# Reshaping a minibinder for a bacterial 1-deoxy-D-xylulose-5-phosphate synthase

The starting design was a 65-residue minibinder that sat against a bacterial 1-deoxy-D-xylulose-5-phosphate synthase, or possibly one domain of that enzyme.

Target sequence: MPSKSSTQSRIIWIECKGDDGIVGPARIGRVTFSKSGKSLYYRGDRFVTLAGQGFKSNYMRVGTHEHYWISRCRKDGRDALYNTDIVIDDEVQEEYWTEIRKKAENVNISCFQATGKTTR

Starting binder: DDDYYVDDFIYGVQLKTITSASIEEIVKDGDTGYNVHARTSDGDRFVMMMDEDELRYFLRKLAAA

A model of the two together, with the target as the first chain:
């Protein structure tokens, strides 16, 4: 049985931060971190750490100026920094509800809205 | 209790390899964030912006590791 620490893949909260607020919906998806955590991969895109150069953002999508808040998914679902719509990627939807949120009755929910922790 | 699913890693970095950390508080426009400066046993370091929730989890896991 492989150890859960043998992969760098996680179900992760992904929130794009633009100059005037968030850009598009936040997403919950499967992310692969590099060993050092300085890079991550999501849906074929590479992201690199801002290395402390952002505020309420920690990664930048390579080849763009998009800054991201990328964080672990909370058990209580209070992940959003800003008010946002959320889209759950299909491949993680069941696992998110059953394993992280422990709300199996919600497995068919593919999107919802969240109130952010940060006022804008 | 724990606010996050328990894991031996944070941002792909194995928690037990972290040898030191320092916290830089940043306040901007009435909001507070934290730049976490950590070193690992292989001589590497990372700097990661965290909110209060992520920082609390990190510190709890670091103390337990």
């Amino acid at each position: 049985m492989p150890s859960k620490s043998s992969t760098q893949s996680r179900i992760i909260w992904i929130e794009c931060k633009g100059d005037d607020g968030i850009v598009g919906p936040a997403r919950i998806g499967r992310v692969t971190f590099s060993k050092s955590g300085k890079s991550l991969y999501y849906r074929g895109d590479r992201f690199v750490t801002l290395a402390g150069q952002g505020f309420k953002s920690n990664y930048m999508r390579v080849g763009t100026h998009e800054h991201y808040w990328i964080s672990r998914c909370r058990k209580d679902g209070r992940d959003a920094l800003y008010n946002t719509d959320i889209v759950i990627d299909d491949e993680v939807q069941e696992e998110y509800w059953t394993e992280i949120r422990k709300k199996a009755e919600n497995v068919n929910i593919s999107c919802f809205q969240a109130t952010g922790k940060t006022t804008r | 209790d724990d606010d996050y699913y328990v894991d031996d890693f944070i941002y792909g970095v194995q928690l037990k390899t972290i040898t030191s950390a320092s916290i830089e508080e940043i306040v901007k426009d009435g909001d507070t964030g934290y730049n976490v400066h950590a070193r690992t046993s292989d001589g590497d370091r990372f700097v990661m912006m965290m909110d209060e929730d992520e920082l609390r989890y990190f510190l709890r896991k670091l103390a337990a590791a």

The binder's acidic, aromatic N-terminal loop ran along the target's Arg72 to Lys75. Its strands covered the target's Ala51 to Tyr59, and its helix reached back to Arg72 and Arg74.

All structures and effects here came from computer predictions, not measurements. Each variant was compared with the reference, meaning the best design up to that point.

## Aspartate in place of Val6

According to the model, aspartate in place of Val6 likely enhanced binding. Both side chains only grazed the target's Arg72. Nearby, the binder's Tyr11 gained contact with the target's Ile70 but lost a hydrogen bond to Asn58. An acid might suit such a basic neighborhood, but no salt bridge appeared at position 6, and the contacts left the gain unexplained. This variant became the reference.

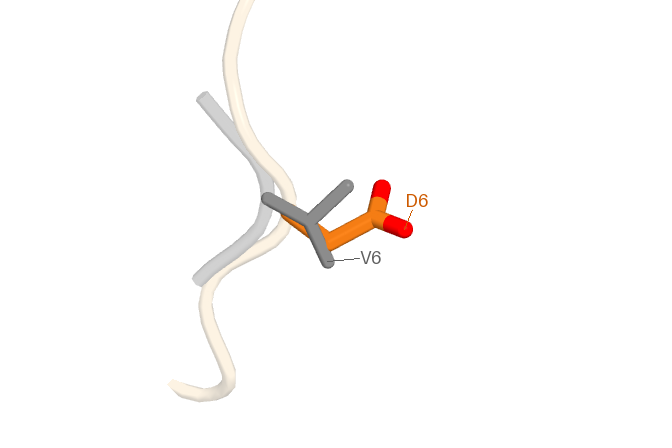
Aspartate in place of Val6, with no target residue near enough to draw; close-ups show old side chains in gray, new ones in orange and target residues in blue. The close-ups each come from a single predicted structure, whose polar contacts are dashed; the text follows the consensus of the predictions, so the two can differ.

## Leucine in place of Tyr11

The sequence with leucine in place of Tyr11 was predicted to bind far more loosely. The tyrosine had rested against the target's Phe33, Tyr59 and Ile70 and hydrogen-bonded to the Ile70 backbone. Leucine kept Phe33 and Ile70 and met Ser71, but lost Tyr59 and the hydrogen bond. A short, branched, nonpolar side chain may have fitted this site poorly. Tyr11 stayed.

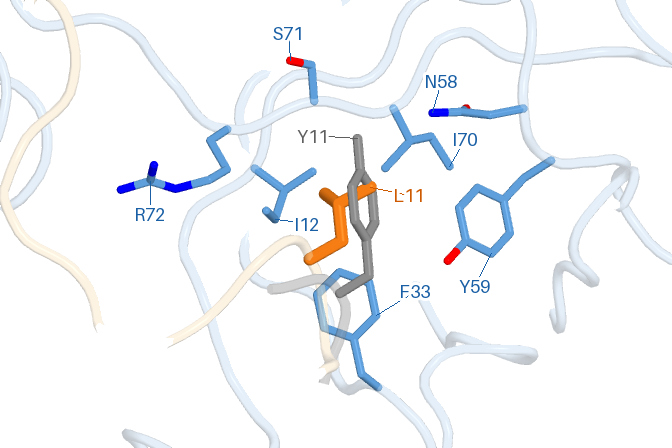
Leucine in place of Tyr11, among the target's Phe33, Tyr59, Ile70 and Ser71.

## Arginine in place of Tyr11

One would expect the variant with arginine in place of Tyr11 to bind about as tightly as the reference. Arginine held on to only the target's Phe33, so the missing Tyr59 contact and hydrogen bond could not alone explain leucine's result. Perhaps a long side chain with a flat, polar end was an adequate stand-in. The change was not kept.

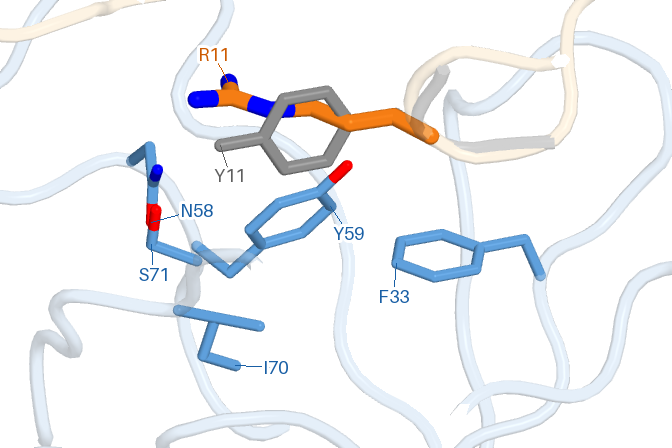
Arginine in place of Tyr11, near the target's Phe33, Tyr59 and Ile70.

## Phenylalanine in place of Gly33, histidine in place of Phe46

The model suggested that phenylalanine in place of Gly33, with histidine in place of Phe46, strengthened binding. The glycine, on the binder's second strand, had hardly reached the target, whereas the new ring lay against its Lys56, Trp69 and Leu81. His46, on the third strand, remained peripheral. Covering a greasy patch was a plausible cause, though neither change was tested alone. Both entered the reference.

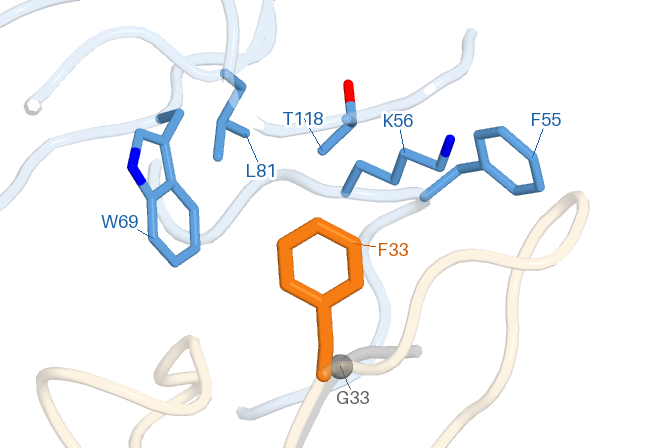
Phenylalanine in place of Gly33, beside the target's Lys56, Trp69 and Leu81.

## Glutamate in place of Asp31

With glutamate in place of Asp31, predicted binding was essentially unchanged. The aspartate, on the second strand, had formed a salt bridge with the target's Lys56 and hydrogen bonds with Thr119. The longer glutamate retained only a contact with Thr118, suggesting that those polar bonds were dispensable. Asp31 stayed.

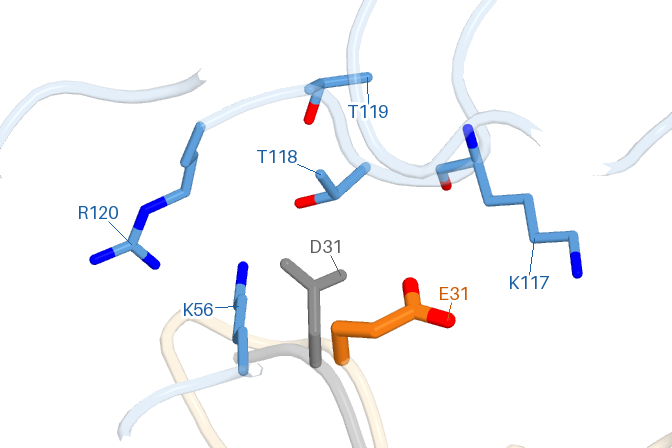
Glutamate in place of Asp31, near the target's Lys56, Thr118 and Thr119.

## Histidine in place of Phe9

The variant with histidine in place of Phe9 would be expected to match the reference. This loop position traded the target's Ser5 and Ser6 for Gln8, while the binder's Asp8 gained a salt bridge to the target's Arg10. Such polar surroundings seemed content with either ring. The reference was unchanged.

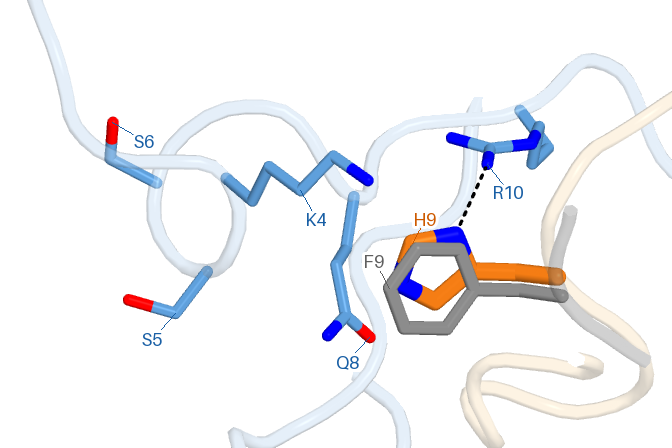
Histidine in place of Phe9, by the target's Ser5, Ser6 and Gln8.

## Lysine in place of Phe33, asparagine in place of Asp44

In the model, lysine in place of the binder's Phe33, with asparagine in place of Asp44, sharply diminished binding. The lysine lost the target's Trp69 and Leu81 and touched only Lys56, a like charge. On the third strand, Asn44 gave up the salt bridge to the target's Lys38. Either the uncovered hydrophobic patch or the less favorable charge could have been responsible. Both changes were dropped.

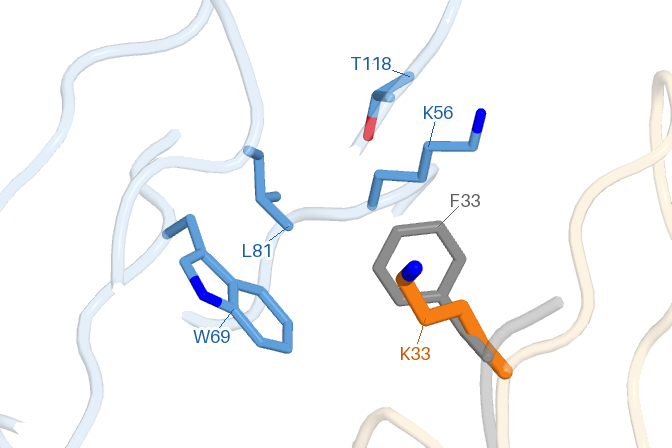
Lysine in place of the binder's Phe33, facing the target's Lys56, Trp69 and Leu81.

## Lysine in place of Asp29

The sequence carrying lysine in place of Asp29 bound with about the same computed tightness. This loop position went from skimming the target to touching its Phe55 and Arg120, with hydrogen bonds to Thr119 and Arg120. Placing a positive charge beside an arginine may have offset the new contacts. Asp29 stayed.

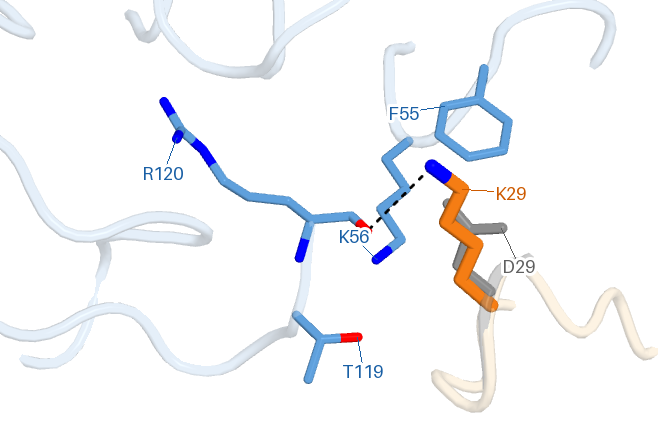
Lysine in place of Asp29, near the target's Phe55, Thr119 and Arg120.

## Tyrosine in place of Asn35, asparagine in place of Asp51

One would expect tyrosine in place of Asn35, with asparagine in place of Asp51, to weaken binding greatly. On the second strand, Tyr35 preserved the hydrogen bond to the target's Gly52 backbone and added one to Gly54. In the loop before the helix, Asn51 lost the salt bridge to the target's Lys117 and most contact with Trp69. The missing charge was the more visible suspect, but the bulky tyrosine could not be cleared. Neither change was kept.

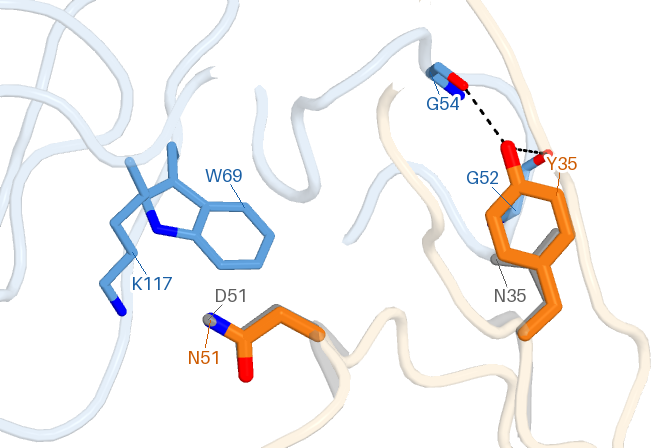
Tyrosine in place of Asn35 and asparagine in place of Asp51, with the target's Gly52, Gly54, Trp69 and Lys117.

## Phenylalanine in place of Tyr4, valine in place of Lys28

By the model's account, phenylalanine in place of Tyr4, with valine in place of Lys28, likely left binding as it was. Phe4 still lay along the target's Arg72 and Arg74, so the hydroxyl appeared unnecessary. On the first strand, Val28 still met the target's Phe55 and Lys56, though a backbone hydrogen bond disappeared. The reference stood.

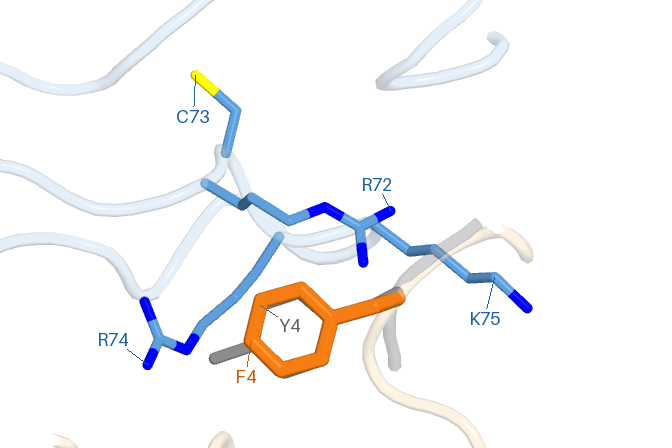
Phenylalanine in place of Tyr4, alongside the target's Arg72 and Arg74.

## Glutamine in place of Tyr5, tyrosine in place of Gly12

The sequence with glutamine in place of Tyr5 and tyrosine in place of Gly12 was predicted to bind more loosely. Gln5 lost contact with the target's Lys75 and a hydrogen bond to the Ile100 backbone. Tyr12 settled against the target's Phe33, Gly37 and Tyr59, while the binder's Tyr11 lost Phe33 and Tyr59. The new ring may have displaced its neighbor, or glutamine may have offered too little nonpolar surface. Both were discarded.

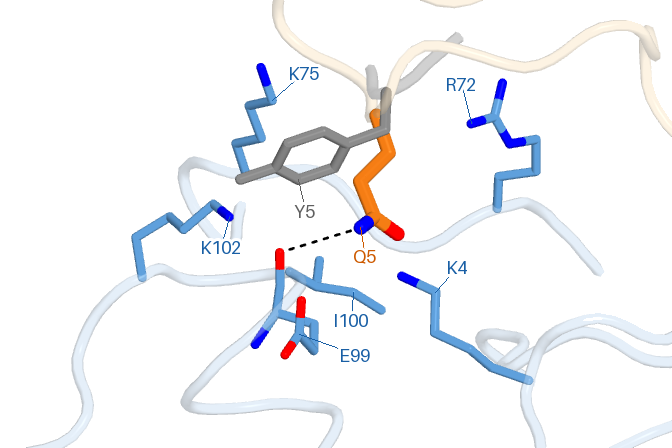
Glutamine in place of Tyr5, near the target's Arg72, Lys75, Glu99 and Ile100.

## Threonine in place of Val47, methionine in place of Asp53

A variant with threonine in place of Val47 and methionine in place of Asp53 would be expected to bind just as tightly. On the third strand, threonine, shaped much like valine, kept the contact with the target's Ala51. In the helix, Met53 stayed against the target's Arg74 without the salt bridge, which apparently was not essential. Neither change was adopted.

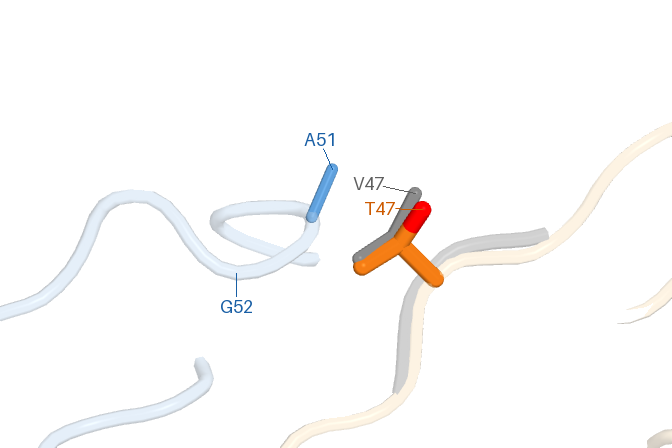
Threonine in place of Val47, next to the target's Ala51 and Gly52.

## Tyrosine in place of Phe9

The model indicated that tyrosine in place of Phe9 had no real effect on binding. The ring left the target's Ser5 and Ser6 and only brushed Gln8 and Arg10. As with histidine, this suggested a position with no particular partner to satisfy. Phe9 stayed.

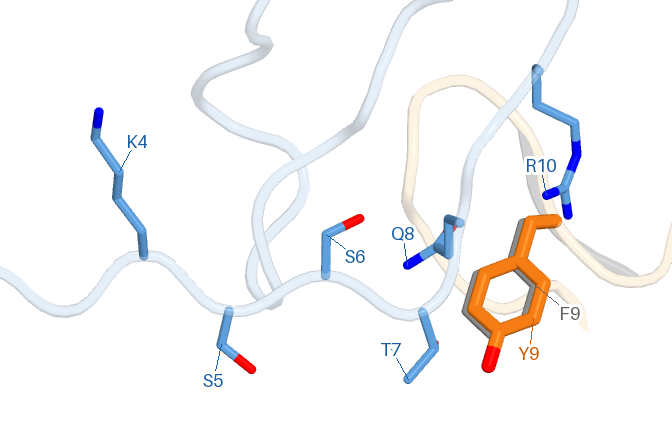
Tyrosine in place of Phe9, near the target's Ser5, Ser6, Gln8 and Arg10.

## Phenylalanine in place of Tyr5, isoleucine in place of Met50

With phenylalanine in place of Tyr5 and isoleucine in place of Met50, modelled binding was looser. Phe5 touched the target's Lys75, Glu99, Ile100 and Lys102 but lacked tyrosine's hydrogen bonds to the Glu99 and Ile100 backbone. Position 50, on the third strand, only skirted the target's Trp69 either way. The cost could have come from the missing hydroxyl or from a branched residue disturbing the strand. Both changes were dropped.

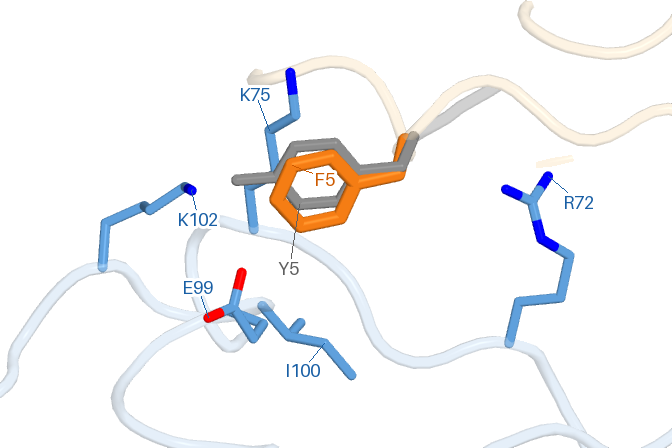
Phenylalanine in place of Tyr5, among the target's Lys75, Glu99, Ile100 and Lys102.

## Leucine in place of Asp3, isoleucine in place of Tyr5

One would expect leucine in place of Asp3, with isoleucine in place of Tyr5, to bind on a par with the reference. Leu3 lost the salt bridge to the target's Arg74 but also removed a like charge near Asp76. Ile5 kept the target's Lys75 and Ile100 without the tyrosine's hydrogen bonds, so those were evidently not always required. Backbone hydrogen bonds to the target's Arg72 and Lys75 survived and may have held the loop in position. The reference stayed.

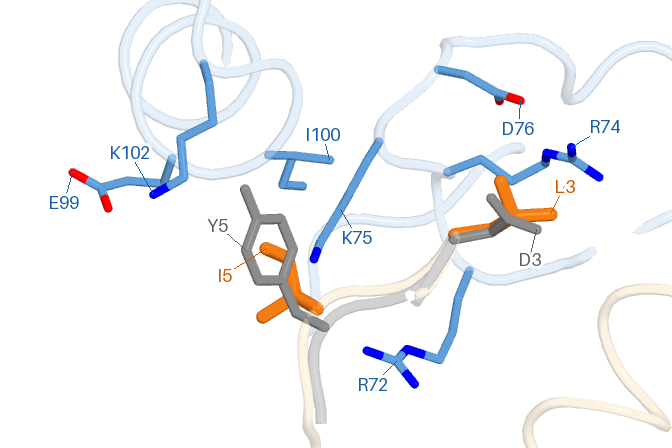
Leucine in place of Asp3 and isoleucine in place of Tyr5, with the target's Arg74, Lys75, Asp76 and Ile100.

## Glycine in place of Asp31, lysine in place of Glu54

From what the model said, glycine in place of Asp31, with lysine in place of Glu54, likely reduced binding. Gly31 lost the bonds to the target's Lys56 and Thr119 and scarcely reached Thr118. In the helix, Lys54 gained a hydrogen bond to the target's Ser71. Glutamate at position 31 had shed the same bonds harmlessly, so likelier causes were lost negative charge against a basic surface or a more flexible strand. Neither change was kept.

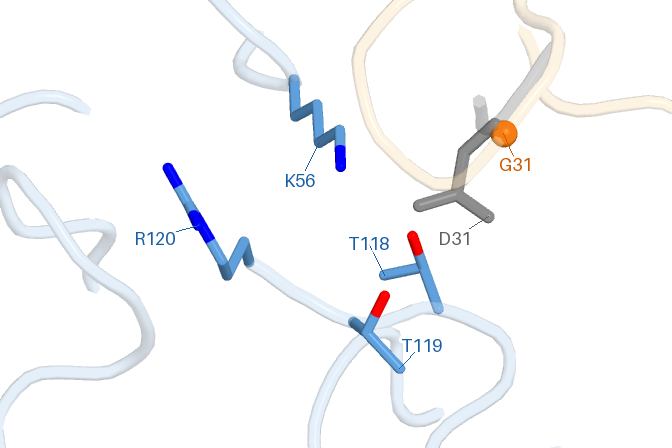
Glycine in place of Asp31, near the target's Lys56, Thr118 and Thr119.

## Tyrosine in place of Asp6, proline in place of Asp8

The sequence with tyrosine in place of Asp6 and proline in place of Asp8 kept roughly the same predicted tightness. Position 6 still only grazed the target's Arg72, and position 8 had no lasting partner before or after. This argued against charge alone as the reason Asp6 had outperformed valine. The pair was not adopted.

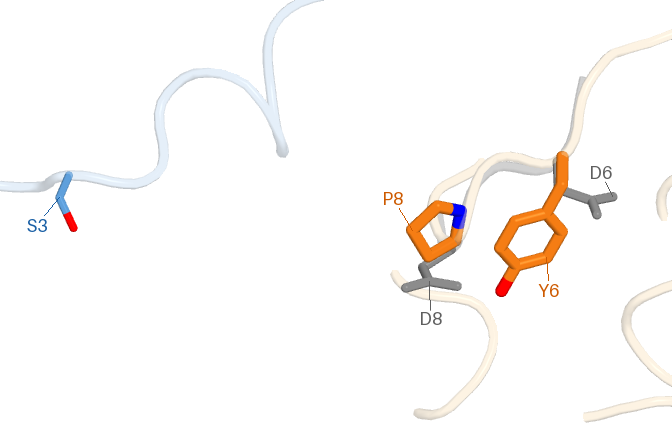
Tyrosine in place of Asp6 and proline in place of Asp8, with the target's Ser3.

## Phenylalanine in place of Tyr57

The variant with phenylalanine in place of Tyr57 would be expected to bind as tightly as the reference. This helix position lost its hydrogen bond to the target's Arg72, but the ring stayed against that residue and appeared to be enough. Tyr57 stayed.

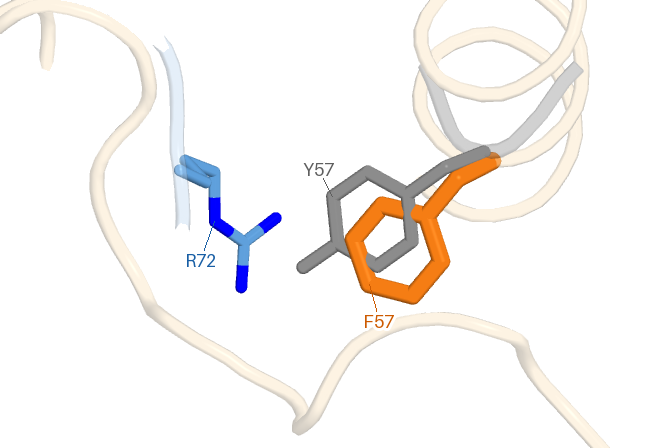
Phenylalanine in place of Tyr57, against the target's Arg72.

## The resulting design

The best design carried aspartate in place of Val6, phenylalanine in place of Gly33 and histidine in place of Phe46. It was predicted to bind far better than the start, with a confidently modelled interface.

Final binder: DDDYYDDDFIYGVQLKTITSASIEEIVKDGDTFYNVHARTSDGDRHVMMMDEDELRYFLRKLAAA

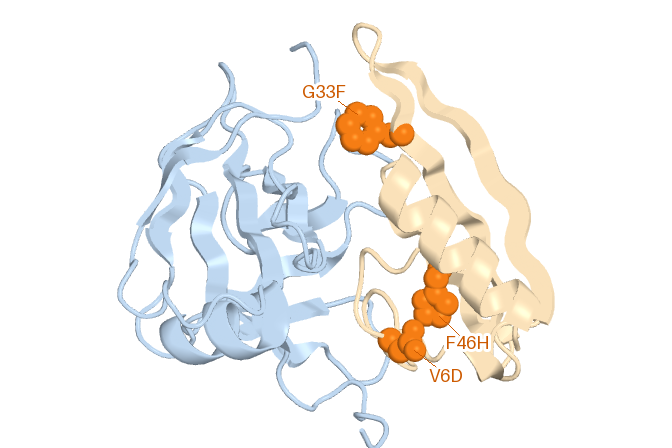
The final complex, with the target in pale blue, the binder in pale orange and side chains that differ from the start as orange spheres.

## What this target wants from a binder

The predictions favored an aromatic ring at binder position 33, covering the target's Lys56, Trp69 and Leu81, though that evidence came from paired changes. Position 11, against the target's Phe33, accepted tyrosine or arginine but not leucine. The N-terminal loop kept backbone hydrogen bonds to the target's Arg72 and Lys75, with tyrosine or isoleucine at position 5. Rings at positions 4 and 57 lay against the target's Arg72 and needed no hydroxyl.

On this basic surface, the predictions also favored keeping the binder's Asp44 opposite Lys38, its Asp51 opposite Lys117, and acids at positions 31 and 54. Each was removed only alongside another change, so their individual worth remained uncertain. Acids at positions 3, 8, 29 and 53 were replaceable, and position 6 did better with aspartate than valine for unclear reasons.

Besides leucine at 11, the changes to avoid were those in the pairs predicted to bind worse: lysine at 33 with asparagine at 44, tyrosine at 35 with asparagine at 51, glycine at 31 with lysine at 54, glutamine at 5 with tyrosine at 12, and phenylalanine at 5 with isoleucine at 50.